The target is a DUF3861 family protein from Desulfovibrionaceae, and the binder is a 91-residue minibinder.

Target sequence: MTKHSYTVTVDEAGEAGRRLVFPMHSHDDIMLLAEKAGADDPNNLRLLLGVKLLGGILLEDRDDPLYTNFRHHFAAFMQAIKARRKQDQPQTAP

Starting binder sequence: MARYLSRRQREAAEFAVLLANDPIYRAVVRNSDEAVEMLEMIDFDDDELAYLYEYILENYRDALRRAIRRSPRLRRFFRRLRRAARRVAAQ

The two are predicted to dock like this:
Amino acid sequence: MTKHSYTVTVDEAGEAGRRLVFPMHSHDDIMLLAEKAGADDPNNLRLLLGVKLLGGILLEDRDDPLYTNFRHHFAAFMQAIKARRKQDQPQTAP
Amino acid sequence: MARYLSRRQREAAEFAVLLANDPIYRAVVRNSDEAVEMLEMIDFDDDELAYLYEYILENYRDALRRAIRRSPRLRRFFRRLRRAARRVAAQ
Repeated sequence: MTKHSYTVTVDEAGEAGRRLVFPMHSHDDIMLLAEKAGADDPNNLRLLLGVKLLGGILLEDRDDPLYTNFRHHFAAFMQAIKARRKQDQPQTAP
Repeated sequence: MARYLSRRQREAAEFAVLLANDPIYRAVVRNSDEAVEMLEMIDFDDDELAYLYEYILENYRDALRRAIRRSPRLRRFFRRLRRAARRVAAQ
């Protein structure tokens, strides 16, 4: 069973320089997914990381109504993400 | 994997599957019907379903064999994947 382990670090800019550090586990290669989404717009990376962070929690806490009531909306959001990417994908040779 | 798809089709399908891998893993490896329900809500097209079929067989074959014995919902979902793969491969 392949698992990817990541460390997420948030470094505040400027003199305050505060840092958040926490682990993140995923069953897929988030680095590959980020590469395929394209880094030309940083919102692509923000979106994918947010989806993977939330997705990991959503399915682990199945009895918490905060997450179970959101499950269908999260699936619809993932559908919207993939549909938008298909629309934005440039035509390339096969 | 899924060589009967064009490069563009494979890239789009791979993205969709990687995006949805959390519920895929839980449906197949953890035998979660809630995760299957979530996957049913995602509007996968035939190319994506075909890619997902091969993805599951490549990465989760043994877990799938165990899970479909215990989950009629997963079994039906997987049959849908197989049908899509057959349709796309016949093009």

Every structure and every effect on binding described here was computed, and none was measured in the laboratory.

## Trial 1: R8H, N21T, M41Q, D45E

The starting design was the first baseline. Four replacements went into it together: R8->H and N21->T in helix 1, M41->Q in helix 2, and D45->E in the loop that follows. The combination is predicted to bind more weakly, so the baseline stayed as it was.

R8 had lain against the target's Q89, and H8 held no lasting contact there. The N21 side chain had hydrogen-bonded to the backbone of the target's H27, whereas T21 turned to D28 and K52 of the target. Q41 still rested on the target's H72, and E45 kept the salt bridge to its K86. Elsewhere, binder A12 and E48 each lost a contact with K86. The lost contacts at the two ends of helix 1 may have contributed, but the four replacements cannot be separated.

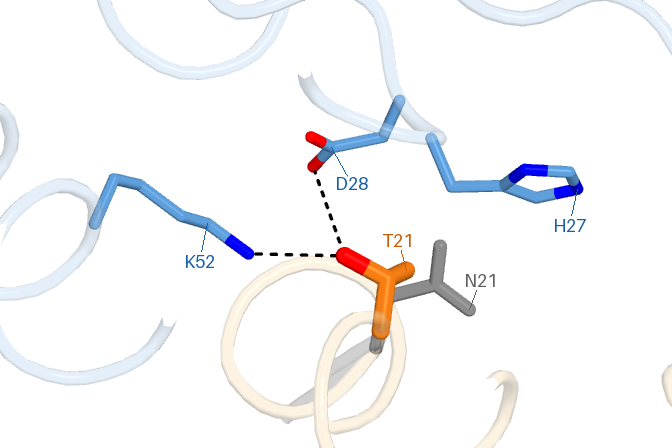
Close-up of N21->T, with the old side chain in gray, the new one in orange and the target's H27, D28 and K52 in blue. Only one of the repeated predictions is pictured each time, with dashes for its possible hydrogen bonds; the text goes by what most predictions agree on, which may be fewer bonds.

## Trial 2: E34P

E34->P was a single replacement in helix 2, near the edge of the contact area. It is predicted to improve binding, and P34 was carried forward into a new baseline.

E34 had only grazed the target's R71. P34 was no more deeply engaged, lightly touching R71 and L59. The one other gain was binder M41, which now also rested on the target's A75. These contacts are too slight to explain the improvement. Proline does restrict the backbone, so a steadier helix 2 is possible, but the contacts do not show it.

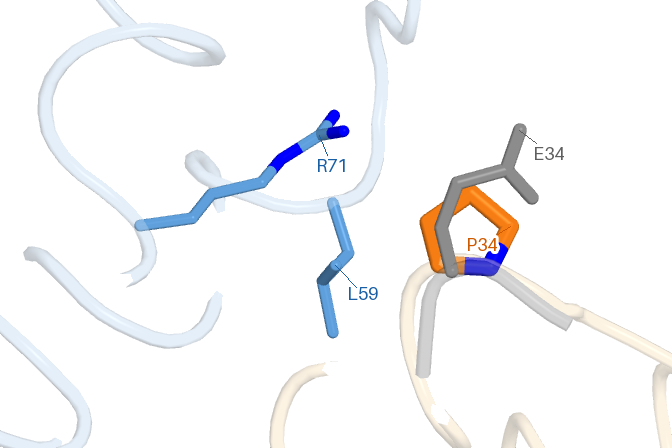
Close-up of E34->P with the target's L59 and R71.

## Trial 3: A12Q, L19E, Y25L, D43A

This trial combined A12->Q, L19->E and Y25->L, all in helix 1, with D43->A in the loop after helix 2. Together they are predicted to impair binding severely, and the baseline was kept.

In the baseline, A12 sat against the target's K86, L19 covered its M78 and I81, and Y25 lay on its M1 and H27. D43 used its backbone to hydrogen-bond to the target's Q79 and K82. The variant's placement on the target was not predicted reliably, so its new contacts are unknown. Putting a charged glutamate where leucine had met two oily residues is a likely part of the cost, though the other three replacements may share it.

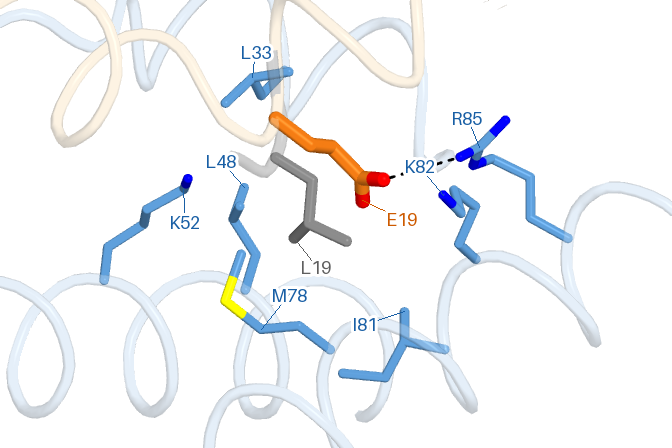
Close-up of L19->E with the target's L33, L48, K52, M78, I81, K82 and R85.

## Trial 4: R26Y

R26->Y changed one residue in helix 1. It is predicted to diminish binding, and R26 stayed in the baseline.

The arginine had done three things: it packed on the target's L59, formed a salt bridge with E60, and hydrogen-bonded to the backbone of G56. Tyrosine kept the packing on L59 and made a hydrogen bond to E60, but it carries no positive charge to pair with that glutamate, and the link to G56 was gone. Nearby, binder N21 gained packing on the target's D28 while D22 lost a backbone hydrogen bond to the same residue. Loss of the charge pair is the simplest explanation.

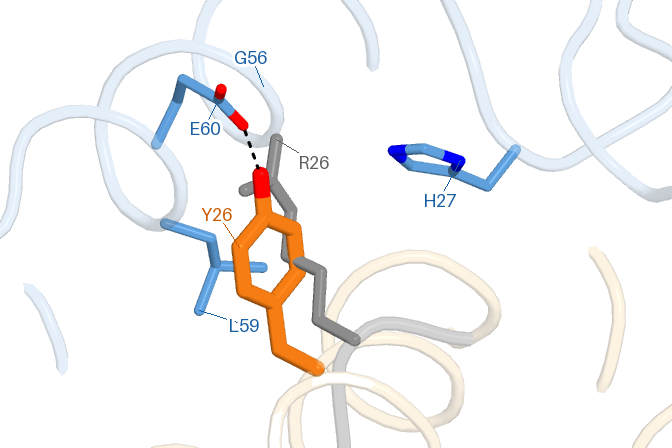
Close-up of R26->Y with the target's H27, G56, L59 and E60.

## Trial 5: E11Q, L18I, M38K, D43E

Here E11->Q and L18->I in helix 1 were joined by M38->K in helix 2 and D43->E in the loop. The set is predicted to destabilize the complex strongly, and none of it was kept.

E11 had made only marginal contact with the target's Q89. L18 was far more involved, packing on the target's L32, L33 and K36 while its backbone hydrogen-bonded to K52. M38 covered a broad patch made of L59, R71, F74, A75 and M78. With no trustworthy placement for the variant, its replacement contacts cannot be described. A lysine at 38 would bring positive charge to a mostly oily patch that also contains R71, which probably hurt, but the trial does not isolate it.

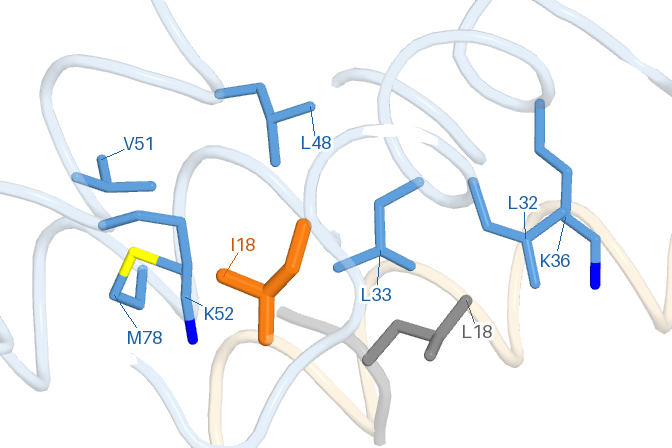
Close-up of L18->I with the target's L32, L33, K36, L48, V51, K52 and M78.

## Trial 6: R26E

Position 26 in helix 1 was changed again, this time by R26->E alone. The variant is predicted to bind far more weakly, so the arginine remained.

E26 still lay against the target's L59, but the salt bridge to E60 and the hydrogen bond to the backbone of G56 both disappeared. Binder L18 also lost its packing on the target's L32, and D22 its backbone hydrogen bond to D28, while N21 gained packing on D28. The likely reason is charge: glutamate places a negative group near the target's own negative E60, where arginine had offered an attractive partner.

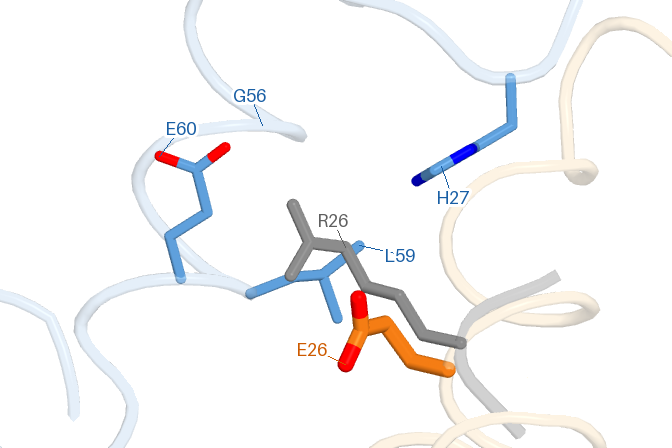
Close-up of R26->E with the target's H27, G56, L59 and E60.

## Trial 7: L19D

L19->D was tested by itself in helix 1. It is predicted to impair binding by a large margin, and L19 stayed.

The backbone at 19 kept its hydrogen bond to the target's K52. The side chain, however, exchanged packing on M78 and I81 for salt bridges with K52 and R85. Around it, F15 gained packing on the target's K36, and N21 and D22 gained hydrogen bonds to D28 and H27. Binder R8, A12 and E14 each lost a contact, with the target's P90, K86 and K36 respectively. In this setting, the new charge pairs apparently did not repay the lost oily contact.

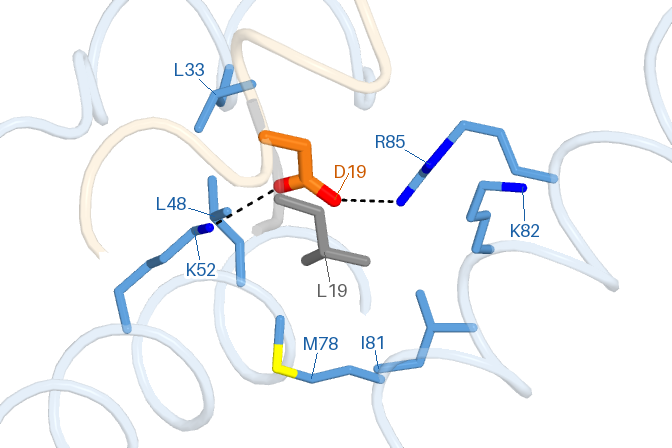
Close-up of L19->D with the target's L33, L48, K52, M78, I81, K82 and R85.

## Trial 8: E48R

E48->R reversed the charge of a single residue in helix 3. It is predicted to diminish binding greatly, and E48 was retained.

E48 had formed salt bridges with two target lysines, K82 and K86, and also packed on K82. The arginine's position could not be predicted with confidence, but the charge argument needs no exact position: a positive side chain loses both attractions and would tend to repel the two lysines.

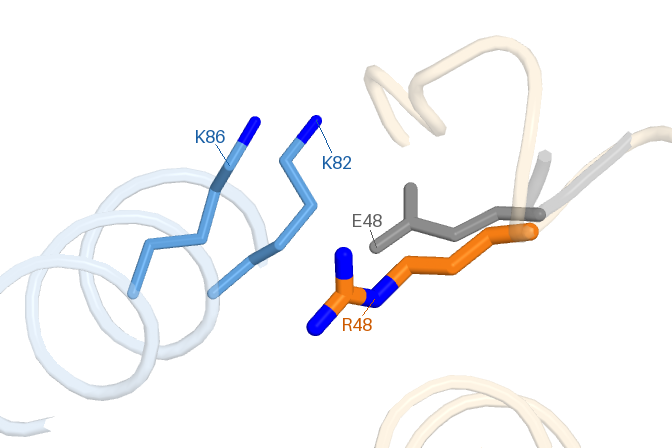
Close-up of E48->R with the target's K82 and K86.

## Trial 9: A12V, F15Q, L18F, Y60W

A12->V, F15->Q and L18->F altered the contact face of helix 1, and Y60->W altered helix 3. This combination is predicted to destabilize the complex by a wide margin, and the baseline did not change.

F15 had been a central contact, packing on the target's L33, A37, I81 and R85. L18 covered L32, L33 and K36, A12 met K86, and Y60 touched M1. The model gave no dependable arrangement for the new side chains. Glutamine at 15 is polar and offers less to an oily surface than phenylalanine does, which may be one cause among the four.

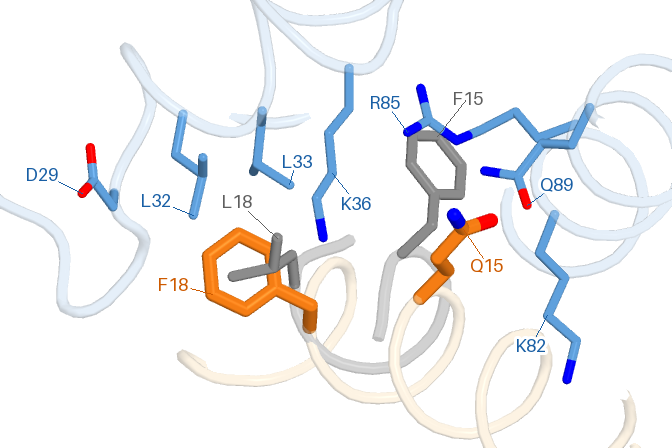
Close-up of L18->F and F15->Q with the target's D29, L32, L33, K36, K82, R85 and Q89.

## Trial 10: D43H

D43->H tested the loop after helix 2 with a single replacement. It is predicted to weaken binding greatly, and D43 was kept.

D43 had packed on the target's Q79, and its backbone had hydrogen-bonded to Q79 and K82. Those hydrogen bonds do not come from the side chain, so the contacts alone do not explain why changing it should matter so much. Nor was there a reliable pose for H43 to show what replaced them. The larger ring may have disturbed the loop, but that remains a guess.

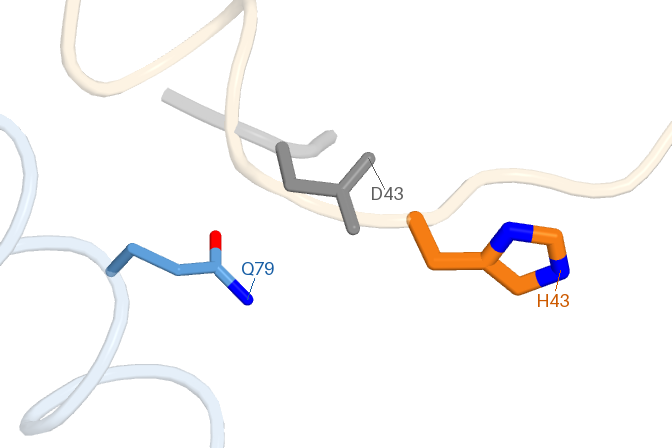
Close-up of D43->H, with the variant laid onto the earlier design's pose, and the target's Q79.

## Trial 11: R8H, M38E, I42V, D43I

This group comprised R8->H in helix 1, M38->E in helix 2, and I42->V and D43->I in the adjoining loop. It is predicted to bind much more weakly, and all four original residues stayed.

R8 had hydrogen-bonded to the backbone of the target's P90. M38 had spread over L59, R71, F74, A75 and M78, while I42 packed on A75 and M78. D43 made its usual backbone hydrogen bonds to Q79 and K82. The variant's own contacts are uncertain. Placing a charged glutamate in the largely oily patch under M38 probably counted against it, but any of the four could have contributed.

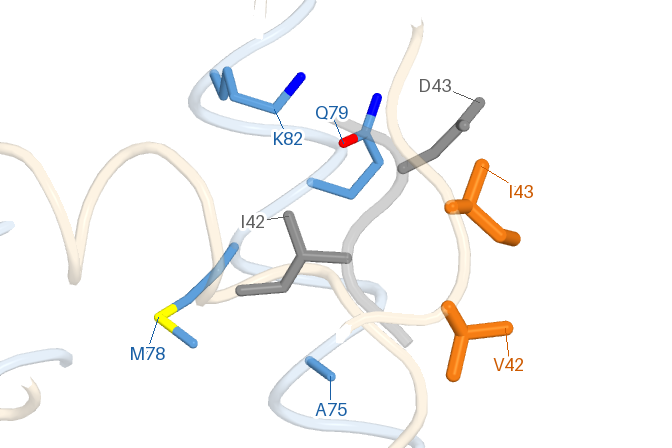
Close-up of D43->I and I42->V, with the variant laid onto the earlier design's pose, and the target's A75, M78, Q79 and K82.

## Trial 12: L52M

L52->M was a single replacement in helix 3, away from the target. It is predicted to boost binding, and M52 joined P34 in the baseline.

Neither leucine nor methionine made a lasting contact with the target, and no other contact changed noticeably. The interface therefore offers no explanation. Any benefit would have to be indirect, acting through the binder itself.

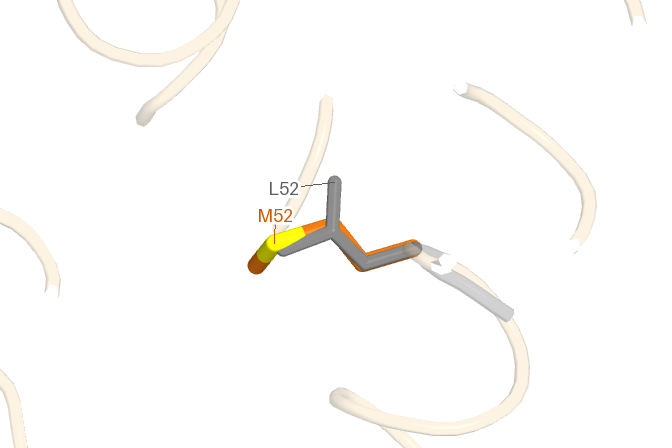
Close-up of L52->M, with no target residue near enough to be drawn.

## Trial 13: F15W, L19D, P23V, R26Y

Four replacements along helix 1 were combined: F15->W, L19->D, P23->V and R26->Y. Together they are predicted to bind more tightly, and all four were carried forward.

W15 packed on the target's K36, A37 and R85, giving up F15's contacts with L33 and I81. D19 kept its backbone hydrogen bond to K52 and added salt bridges with K52 and R85, in place of packing on M78 and I81. V23 stayed on L59, and Y26 lay on L59 and E60 without the arginine's salt bridge. N21 and D22 gained hydrogen bonds around the target's S26, H27 and D28, while R8 and E14 lost contacts with Q89 and K36.

L19->D and R26->Y had each been predicted to weaken binding when made alone, so their effect seems to depend on their neighbors. Which partner made the difference is not resolved.

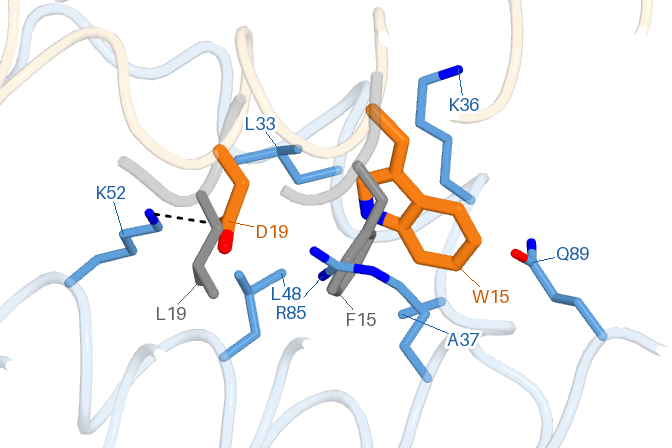
Close-up of F15->W and L19->D with the target's L33, K36, A37, L48, K52, R85 and Q89.

## Trial 14: N21L, Y26M, M38F, I42Y

N21->L and Y26->M changed helix 1, M38->F changed helix 2, and I42->Y changed the loop. The group is predicted to impair binding heavily, and the baseline stood.

L21 packed on the target's H27 but could not replace the hydrogen bond that asparagine's side chain had made to the H27 backbone. M26 kept L59 and lost E60. F38 exchanged contact with A75 for contact with L58, and Y42 gained A75 and a backbone hydrogen bond to Q79 but lost K82. Binder D43 also lost its backbone hydrogen bond to K82. Leucine's inability to hydrogen-bond through its side chain is one probable cost, but the total cannot be divided among the four.

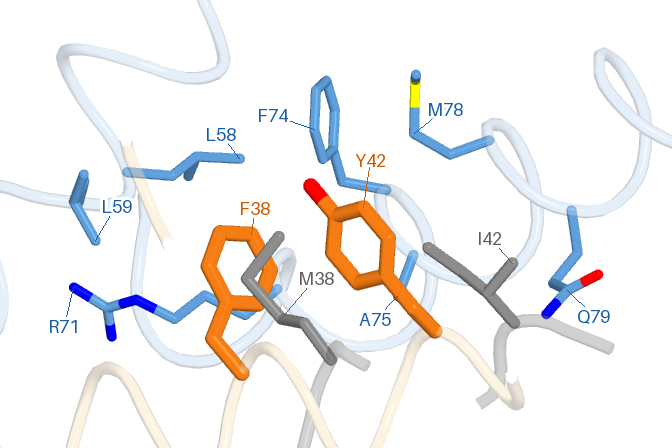
Close-up of M38->F and I42->Y with the target's L58, L59, R71, F74, A75, M78 and Q79.

## Trial 15: W15F, D19L, V23P, Y51F

W15->F, D19->L and V23->P restored the starting residues at three helix 1 positions, while Y26 stayed. Y51->F was added in helix 3. The combination is predicted to diminish binding by a large amount, and W15, D19 and V23 were kept.

F15 returned to the target's L33, A37, I81 and R85, and L19 to M78 and I81. P23 remained on L59, and residue 51 had no lasting target contact in either form. The salt bridges from D19 to K52 and R85 vanished, as did hydrogen bonds from N21 and D22 to the S26–D28 stretch. Oily packing was regained, yet it apparently did not make up for the lost polar contacts. How much each replacement contributed is unknown.

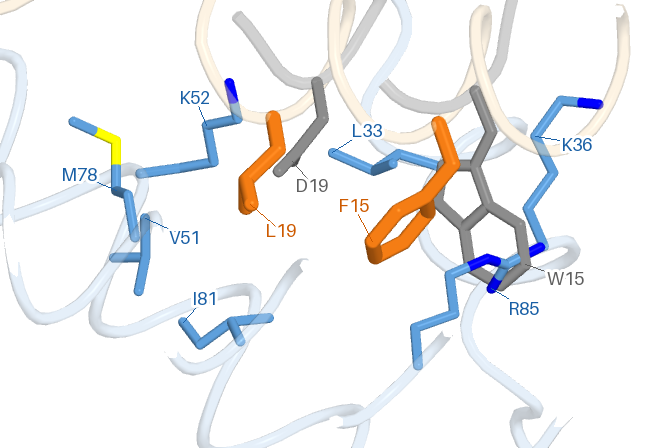
Close-up of W15->F and D19->L with the target's L33, K36, V51, K52, M78, I81 and R85.

## Trial 16: V23I

V23->I made one helix 1 side chain slightly larger. Predicted binding was essentially unchanged, and V23 stayed in the baseline.

I23 kept the packing on the target's L59 and also reached M78. Binder E48 gained packing on K82, while I42 and F44 lost theirs. These small gains and losses plausibly cancel. Both residues are oily and similar in shape, so a near-tie is unsurprising.

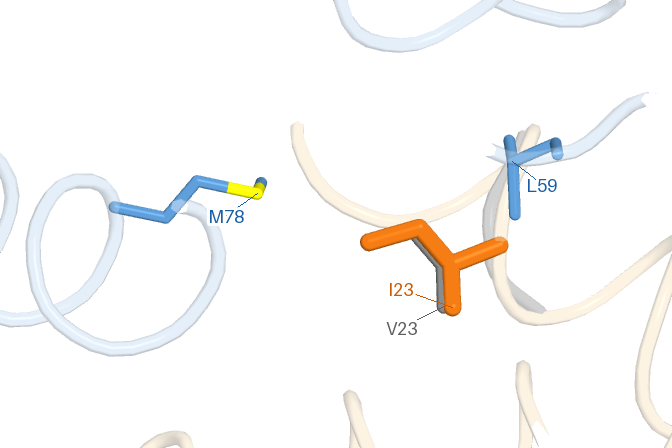
Close-up of V23->I with the target's L59 and M78.

## Trial 17: F44R

F44->R put a positive charge into the loop between helices 2 and 3. It is predicted to destabilize the complex, and F44 was retained.

F44 had packed on the target's K82. R44 instead set like charge close to that lysine, and repulsion is the likely reason for the loss. W15 and L18 gained some packing on the target's L33, L32 and K36, but W15 lost A37, and N21 lost its hydrogen bond to the H27 backbone.

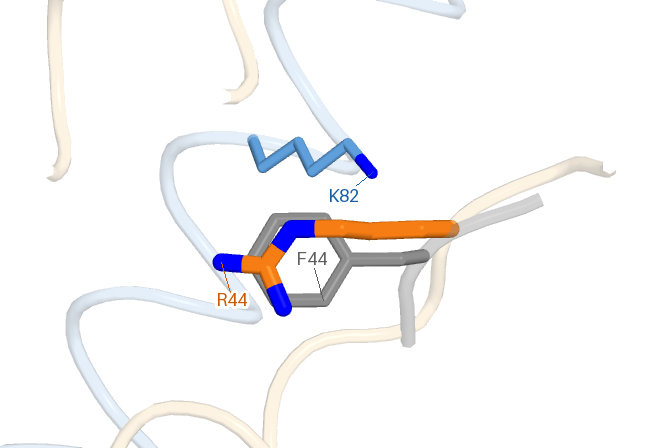
Close-up of F44->R with the target's K82.

## Trial 18: D19S

D19->S tested the helix 1 aspartate alone, with W15 still in place. It is predicted to bind more weakly, and D19 stayed.

S19 kept the backbone hydrogen bond to the target's K52 but lost the salt bridges to K52 and R85. W15 shifted from A37 toward K82, E48 gained packing on K82, and I42 and F44 lost it. Serine is polar but uncharged, so the missing attraction to two positive residues probably explains the weaker prediction.

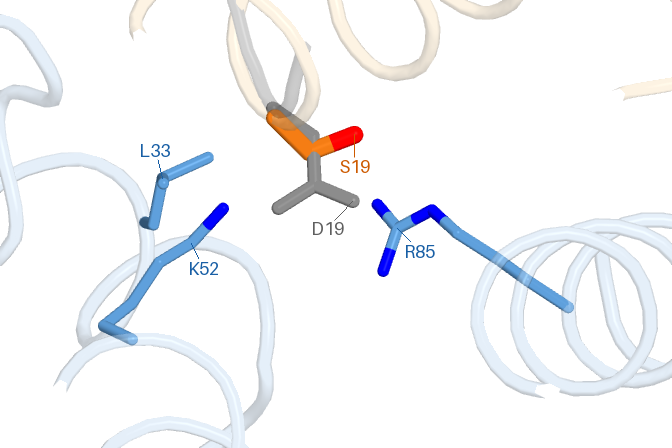
Close-up of D19->S with the target's L33, K52 and R85.

## The final design

The best design was the baseline from trial 13. It carries F15->W, L19->D, P23->V, R26->Y, E34->P and L52->M, and is predicted to bind far more tightly than the starting design.

Final binder sequence: MARYLSRRQREAAEWAVLDANDVIYYAVVRNSDPAVEMLEMIDFDDDELAYMYEYILENYRDALRRAIRRSPRLRRFFRRLRRAARRVAAQ

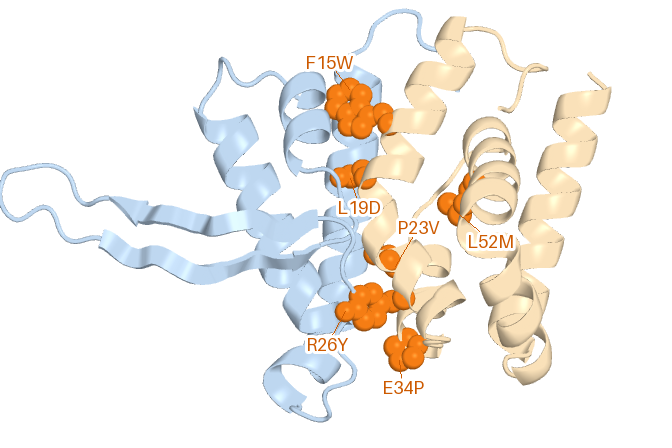
The whole final complex, with the target in pale blue, the binder in pale orange and the side chains that differ from the start as orange spheres.

## What this target wants from a binder

The predictions favor negative side chains facing the target's many lysines and arginines. E48 is the clearest case: it pairs with K82 and K86, and reversing its charge was costly. D45 pairs with K86, and E14 with K36. At 19, aspartate is favored beside W15, where serine was weaker, but aspartate alone in the earlier setting was much worse than leucine. Positions 15, 19, 23 and 26 are therefore best considered together.

Oily or aromatic side chains suit the patches between those charges. Position 23 accepts valine or isoleucine over L59, and F44 is favored over arginine beside K82. M38 covers R71, F74 and A75; lysine, glutamate and phenylalanine there all appeared in losing groups, so the case for methionine is suggestive only. The same doubt applies to I42 and L18.

At 26, the predictions disfavor glutamate near E60. Arginine beat tyrosine in the earlier setting, while tyrosine belongs to the favored helix 1 group. N21 is worth keeping for its hydrogen bond to the H27 backbone, although its alternatives were tested only in groups. D43 is best left alone: histidine by itself was much worse, for reasons the contacts do not reveal.

P34 and M52 are favored despite little or no target contact, a reminder that interface contacts do not explain everything. Above all, the predictions advise against adding positive charge near K82 and K86, or negative charge near E60.